Target, a 4Fe-4S binding protein from the Terrabacteria group: MSASISDACITCGACVWECPNGAIVPGDPRPVVTAGRCTECYGFFGESQCVVVCPANAIDIALEPVEELAHRFSGLYPGRAPQDTWIWRRTAPAEPG

Starting antibody Fv: VH: QVQLVQSGAEVKKPGSSVKVSCKASGGSISIDVISWVRQAPGQGLEWMGWIIPGNGRTNYAQKFQGRVIITADESSNTAYMELNSLKSEDTAVYYCAKIDFSPYPGDDYVGNFALDIWGQGTMVTVSS VL: DIVLTQTPLSLPVSLGDQASISCRSSQSLVYGNYPALLHWYLQKPGQSPKLLIYKVSNRASGVPDRFSGSGSGTDFTLKISRVEAEDLGVYFCSQTGRGFRYTFGAGTKLELK

Structure prediction before any mutation:
């Protein structure tokens, strides 16, 4: 799962509104991520927009390989070219000390 | 209720910078989103940008990108807007305002994200 | 950026008149089944703007029921059923959409004839 929402969430709905994939929907007690729709904003933005707009820092991104995200994007939007992805980047996974 | 109190009026020369403060009372800015809006004399409202103090992220209107820096200091419960390379057309009243991130009601799916609490405004005059 | 066009820019009235202000957006404000993030503010002379109506039709706390908002898509309206002296000032519509970028209409000045 690319994104998860913790109990720090204040249920404001900013992430629901912002998600380009419609991956985040209102829920109880907090919004729910539809795992098959989250691309970490690959194909749309340089970084995950739900994290950017969350005032409570309640959203964690479990980084996935870019190949998996690109495959998911192609599945969600057959025939669509991803938006300017040359600026899209991932933070490196755990770094040696 | 949260109140926003801004720093006093300033007179600046072209090419200089101004930094306006916006102090919150009656609540913490760490869970707020603070926006800046300006209004030139006799003109309408123009959004400049916002900051989420809890994560330090900002969003700037394209017109001000590269000239505006919005910051927050949680320890003093204060947000700041700095505008660089001032021109005479930057003469305006500058407002800070809180964006309403209140929890959504039961069957209302998203918050309203309106500018619900405004500071008193800070007049910045840019003249030679 | 989404442009909001307000009409009229000036609205002379007599006290007790009904008033109607239009806000038209350059793009549809529809996203899924969620209400449009289209808001109205009133700025009285010498004061900061105050939130009047949020999400098209919801009155902010303390706003009298003579104010009503309506509309959808690109066309939105603010109505005042009977204008009172305290209602005079400049009315702004505002939107925030994807990206949480805000824009405002140019304003409508409600003033006595």

The site comprised helical residues (A14, V16–E18, Q49, V51–V53) and loop residues (I10–G13, C19, P20, P26, G27, R30, P31, E47, C54–N57). Antibody residues are marked HC (heavy chain) or LC (light chain) and numbered sequentially along each chain; unmarked residues belong to the target. All structures and binding outcomes were computed, and none was checked by experiment. Each candidate was compared with its parent, the best design up to that point.

The first candidate was HC V110S/LC T96S. HC V110, in CDR-H3, lay against V16 and W17, while LC T96, in CDR-L3, only grazed W17. It scored far below the parent and could not be placed reliably on the target. Losing nonpolar surface beside W17 was a plausible cause, although the two changes were not separated.

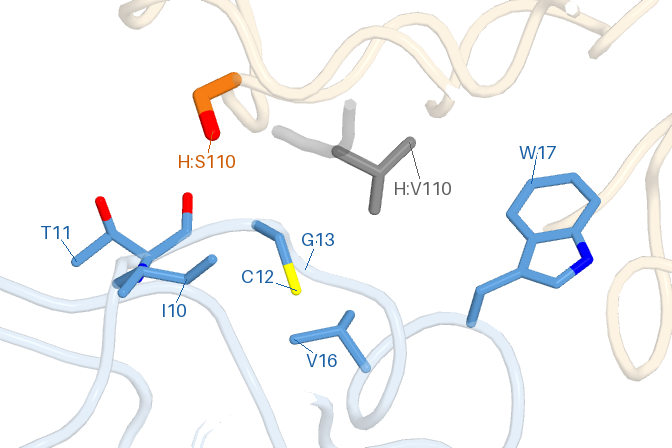
HC V110S, overlaid on the parent's pose near V16 and W17, with the old side chain gray, the new one orange and target residues blue. Each close-up shows one of several predicted models, with close polar atoms joined by dashes; some don't hold up in repeat predictions, and the text doesn't count them.

LC Y31A/L37V altered two CDR-L1 residues that contacted W17; LC Y31 also hydrogen-bonded to the C19 backbone. The modelled interaction became much weaker, and no dependable binding geometry emerged. Shortening both side chains probably left the W17 indole poorly enclosed, and alanine could not supply the tyrosine's hydroxyl.

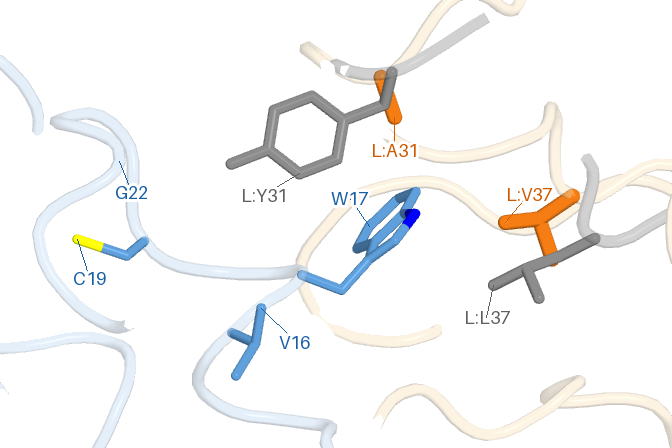
LC Y31A/L37V beside V16, W17 and C19.

HC Y104I/V110I changed two CDR-H3 positions. HC Y104 covered T11, C12, G13 and P26 and hydrogen-bonded to the T11 and G27 backbones, while HC V110 touched V16 and W17. The candidate scored about level with the parent, which was retained. HC I104 lost P26 and G27 but kept the T11–G13 contacts, including the main-chain bond, and HC I110 kept both partners. The tyrosine's extra reach therefore seemed dispensable, at least in this pairing.

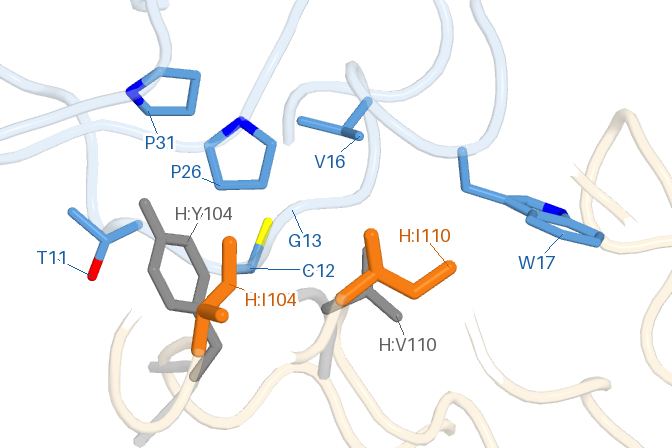
HC Y104I/V110I with T11–G13, V16, W17 and P26.

HC G54Y replaced a CDR-H2 glycine whose backbone hydrogen-bonded to N57. This candidate fell far below the parent, with its position on the target left uncertain. The ring may have been too bulky for the space beside P55 and N57.

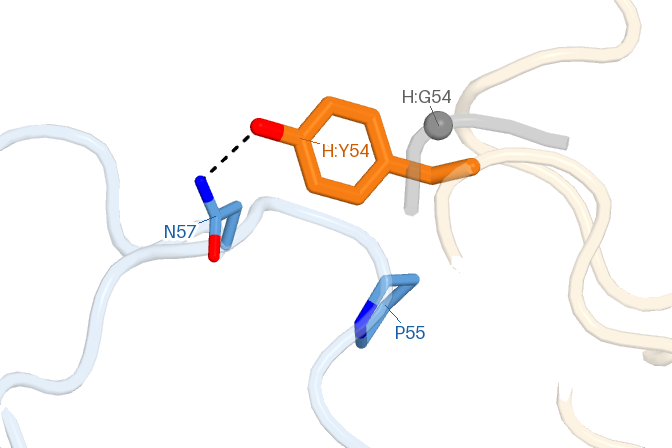
HC G54Y near P55 and N57.

HC G54N substituted asparagine for the same glycine, again at the N57 contact. The modelled interaction got stronger, and this candidate became the parent. HC N54 hydrogen-bonded to the P55 backbone in place of the N57 bond, while LC F100 lost contact with E18. A compact amide apparently suited this loop edge, and asparagine also tolerates many backbone conformations favored by glycine.

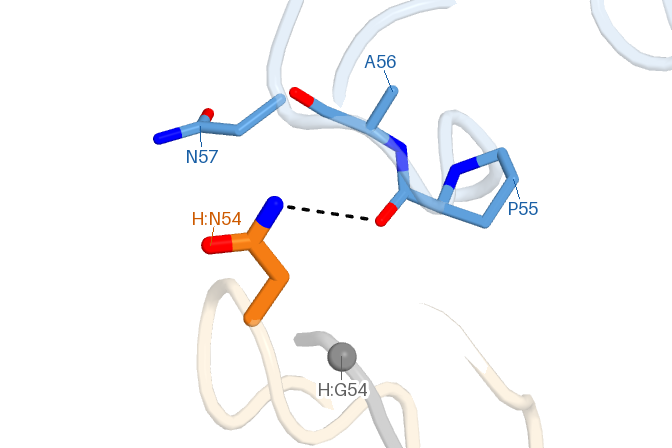
HC G54N alongside P55, A56 and N57.

LC G99K altered a CDR-L3 glycine that made a backbone hydrogen bond to E18. The result scored far below the parent and yielded no trustworthy complex. Although E18 offered an opposite charge, the lysine may have been directed toward less polar surface, where burying its charge would be costly.

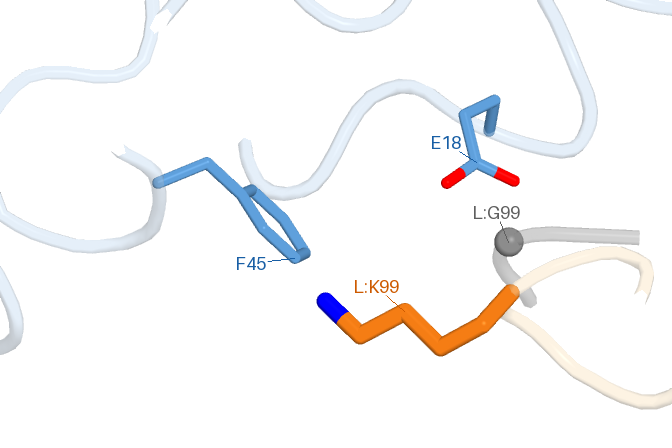
LC G99K, overlaid on the parent's pose near E18 and F45.

HC F101L/LC G99L combined a change at that E18-bonded glycine with one in CDR-H3, where HC F101 rested on C12, A14 and P55. The pair scored above the parent and was carried forward. LC L99 kept the E18 bond and added packing against Q49, V52 and V53, while HC L101 exchanged A14 for I10. Elsewhere, HC Y104 gained P31 and LC F100 lost W17. Covering the two helical valines was a plausible benefit, but neither change could be credited alone.

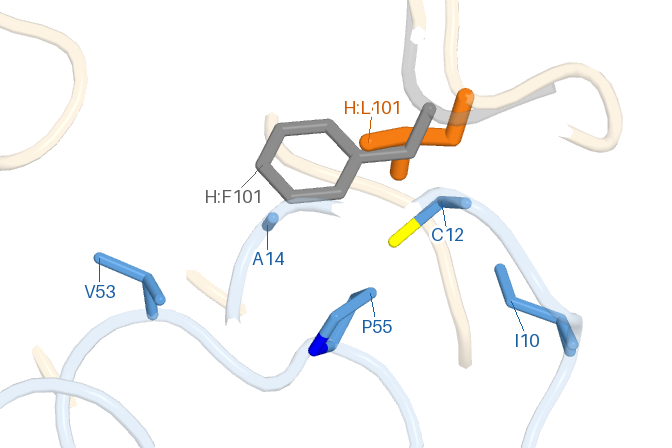
HC F101L with I10, C12, A14, V53 and P55.

HC Y109V replaced a CDR-H3 tyrosine that leaned on P26. The modelled interaction was essentially unchanged, and the parent stayed. Valine scarcely reached P26, while HC V110 picked up V16 and HC F113 picked up W17. Either the proline contact mattered little or these gains offset it.

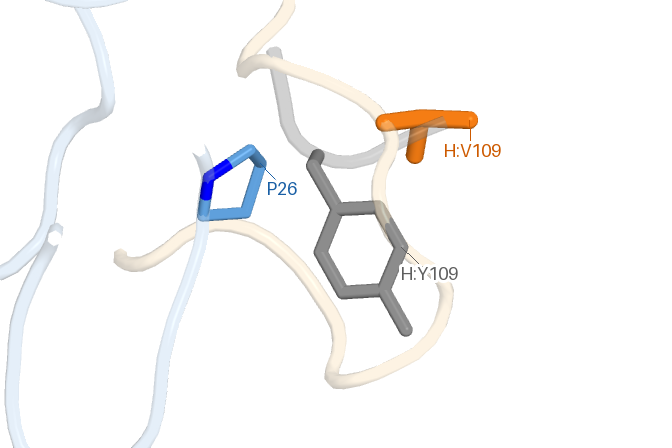
HC Y109V next to P26.

In HC F113W, the original CDR-H3 phenylalanine contacted C12, G13 and A14. This candidate scored on a par with the parent and was not adopted. Tryptophan hydrogen-bonded to the C12 backbone and touched G13, A14 and W17, and LC L99 added packing on E18. However, HC Y104 lost P31 and LC Y31 lost its C19 bond, so gains and losses may have cancelled.

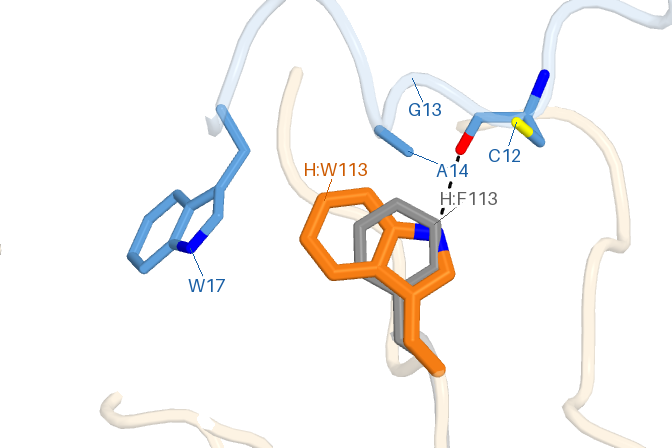
HC F113W among C12, G13, A14 and W17.

LC T96I/F100Y changed two CDR-L3 residues: LC T96 had no consistent target contact, and LC F100 sat against A14 and V53. The modelled interaction held about steady, leaving the parent in place. LC Y100 kept that packing and added a bond to the V53 backbone, while LC I96 brushed W17. LC R98 traded its W17 backbone bond for a hydrogen bond and salt bridge with E18; the LC Y31–C19 bond and HC F113–G13 contact disappeared. The polar contacts appeared to be rearranged without net benefit.

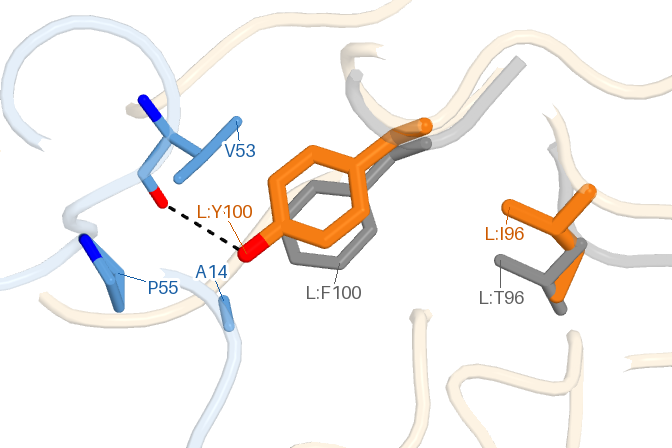
LC T96I/F100Y in the region of A14, V53 and P55.

LC L99K replaced the leucine that contacted Q49, V52 and V53 and bonded to E18 through its backbone. The modelled interaction weakened sharply, and no reliable pose was found. As with LC G99K, the likely difficulty was a charged group forced against the valine patch.

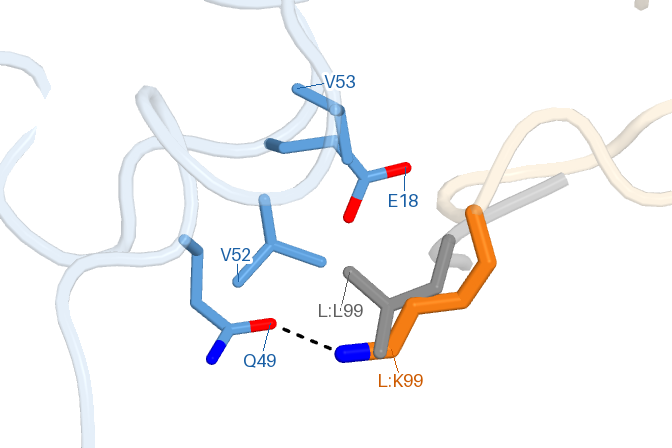
LC L99K near E18, Q49, V52 and V53.

HC L101Y/LC L99Y changed both leucines, the first contacting I10, C12 and P55 and the second Q49, V52 and V53. It scored below the parent. HC Y101 exchanged I10 for A14 and bonded to the V53 backbone, whereas LC Y99 kept the E18 bond but lost V53. HC Y104 lost P31, although HC V110 gained V16 and LC R98 engaged E18. The flat rings may have fitted less well than leucine, but their separate effects were unresolved.

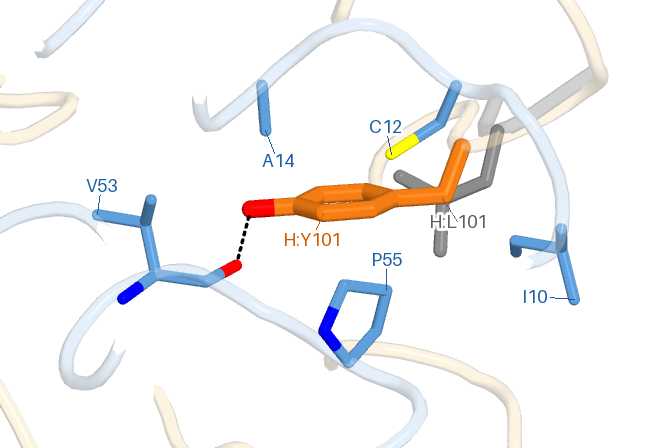
HC L101Y with I10, C12, A14, V53 and P55.

HC N55K altered a CDR-H2 residue that, in this parent, only skimmed C54 and N57. The candidate scored much like the parent, which was kept. Lysine hydrogen-bonded to the V51, V52 and C54 backbones and touched N57. The cost of desolvating and immobilizing it may have consumed the benefit of those bonds.

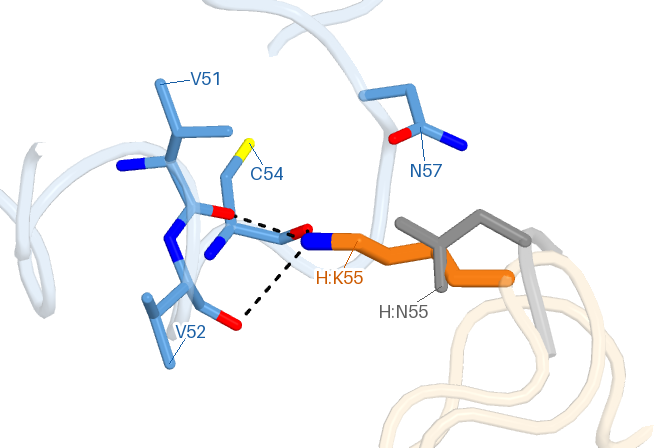
HC N55K beside V51, V52, C54 and N57.

HC L101W placed tryptophan where leucine contacted I10, C12 and P55. It scored far below the parent. The indole kept those partners and added A14 and a bond to the V53 backbone, while HC Y104 lost P26 and P31. These contacts did not readily explain so large a drop; the bulky ring may have strained CDR-H3.

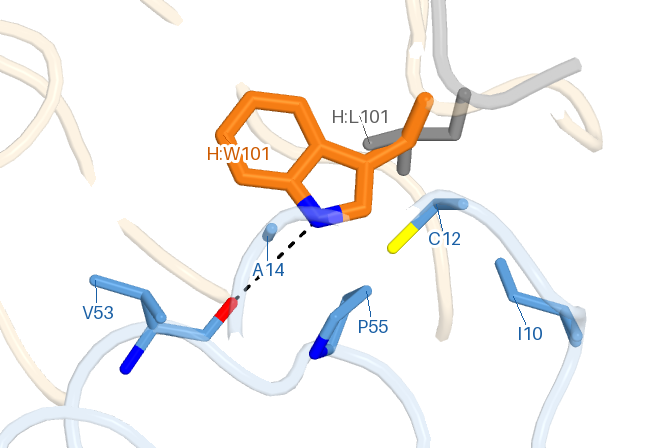
HC L101W among I10, C12, A14, V53 and P55.

LC L99S changed the leucine lying across Q49, V52 and V53. The modelled interaction got weaker. Serine kept the backbone bond to E18 and added another hydrogen bond to it, and HC F113 gained W17, but the leucine's packing vanished. This suggested that covering the valines was worth more than further bonding to E18.

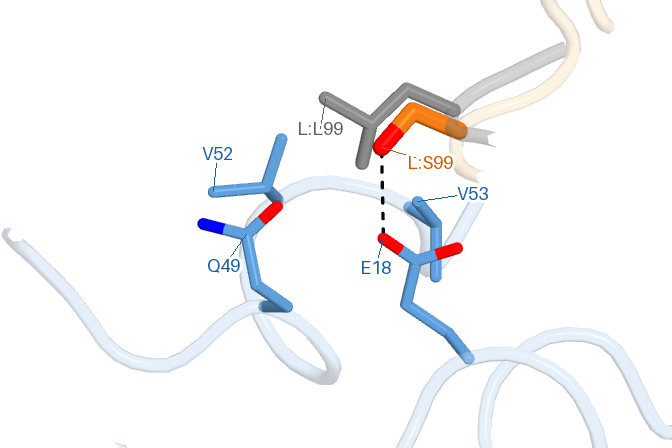
LC L99S near E18, Q49, V52 and V53.

The best design overall carried HC G54N/F101L and LC G99L. It scored far above the starting antibody, with a confidently predicted interface.

Final sequence: VH: QVQLVQSGAEVKKPGSSVKVSCKASGGSISIDVISWVRQAPGQGLEWMGWIIPNNGRTNYAQKFQGRVIITADESSNTAYMELNSLKSEDTAVYYCAKIDLSPYPGDDYVGNFALDIWGQGTMVTVSS VL: DIVLTQTPLSLPVSLGDQASISCRSSQSLVYGNYPALLHWYLQKPGQSPKLLIYKVSNRASGVPDRFSGSGSGTDFTLKISRVEAEDLGVYFCSQTGRLFRYTFGAGTKLELK

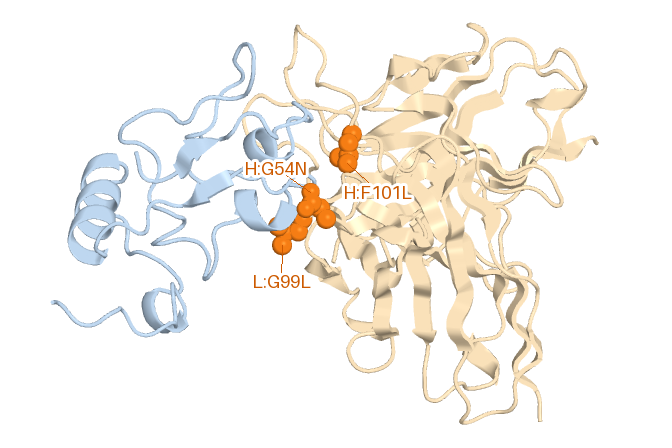
The final complex, with the target pale blue, the antibody pale orange and side chains that differ from the start shown as orange spheres.

The predictions favored nonpolar enclosure of W17 by LC Y31, LC Y34, LC L37 and HC V110, together with leucine at LC 99 over V52 and V53. They also favored a compact amide at HC 54 for the P55 backbone and, less certainly, leucine at HC 101 between I10, C12 and P55. HC 104 held the T11–G13 loop with either tyrosine or isoleucine, and aromatic residues at HC 113 and LC 100 covered A14. The HC I52 contacts with V53 and P55 and the HC R57–E47 salt bridge persisted but were never varied. The models disfavored lysine or serine at LC 99, tyrosine at HC 54, tryptophan at HC 101 and paired truncations around W17. Additional hydrogen bonds did not reliably strengthen the predicted interaction, and side-chain fit appeared to matter more.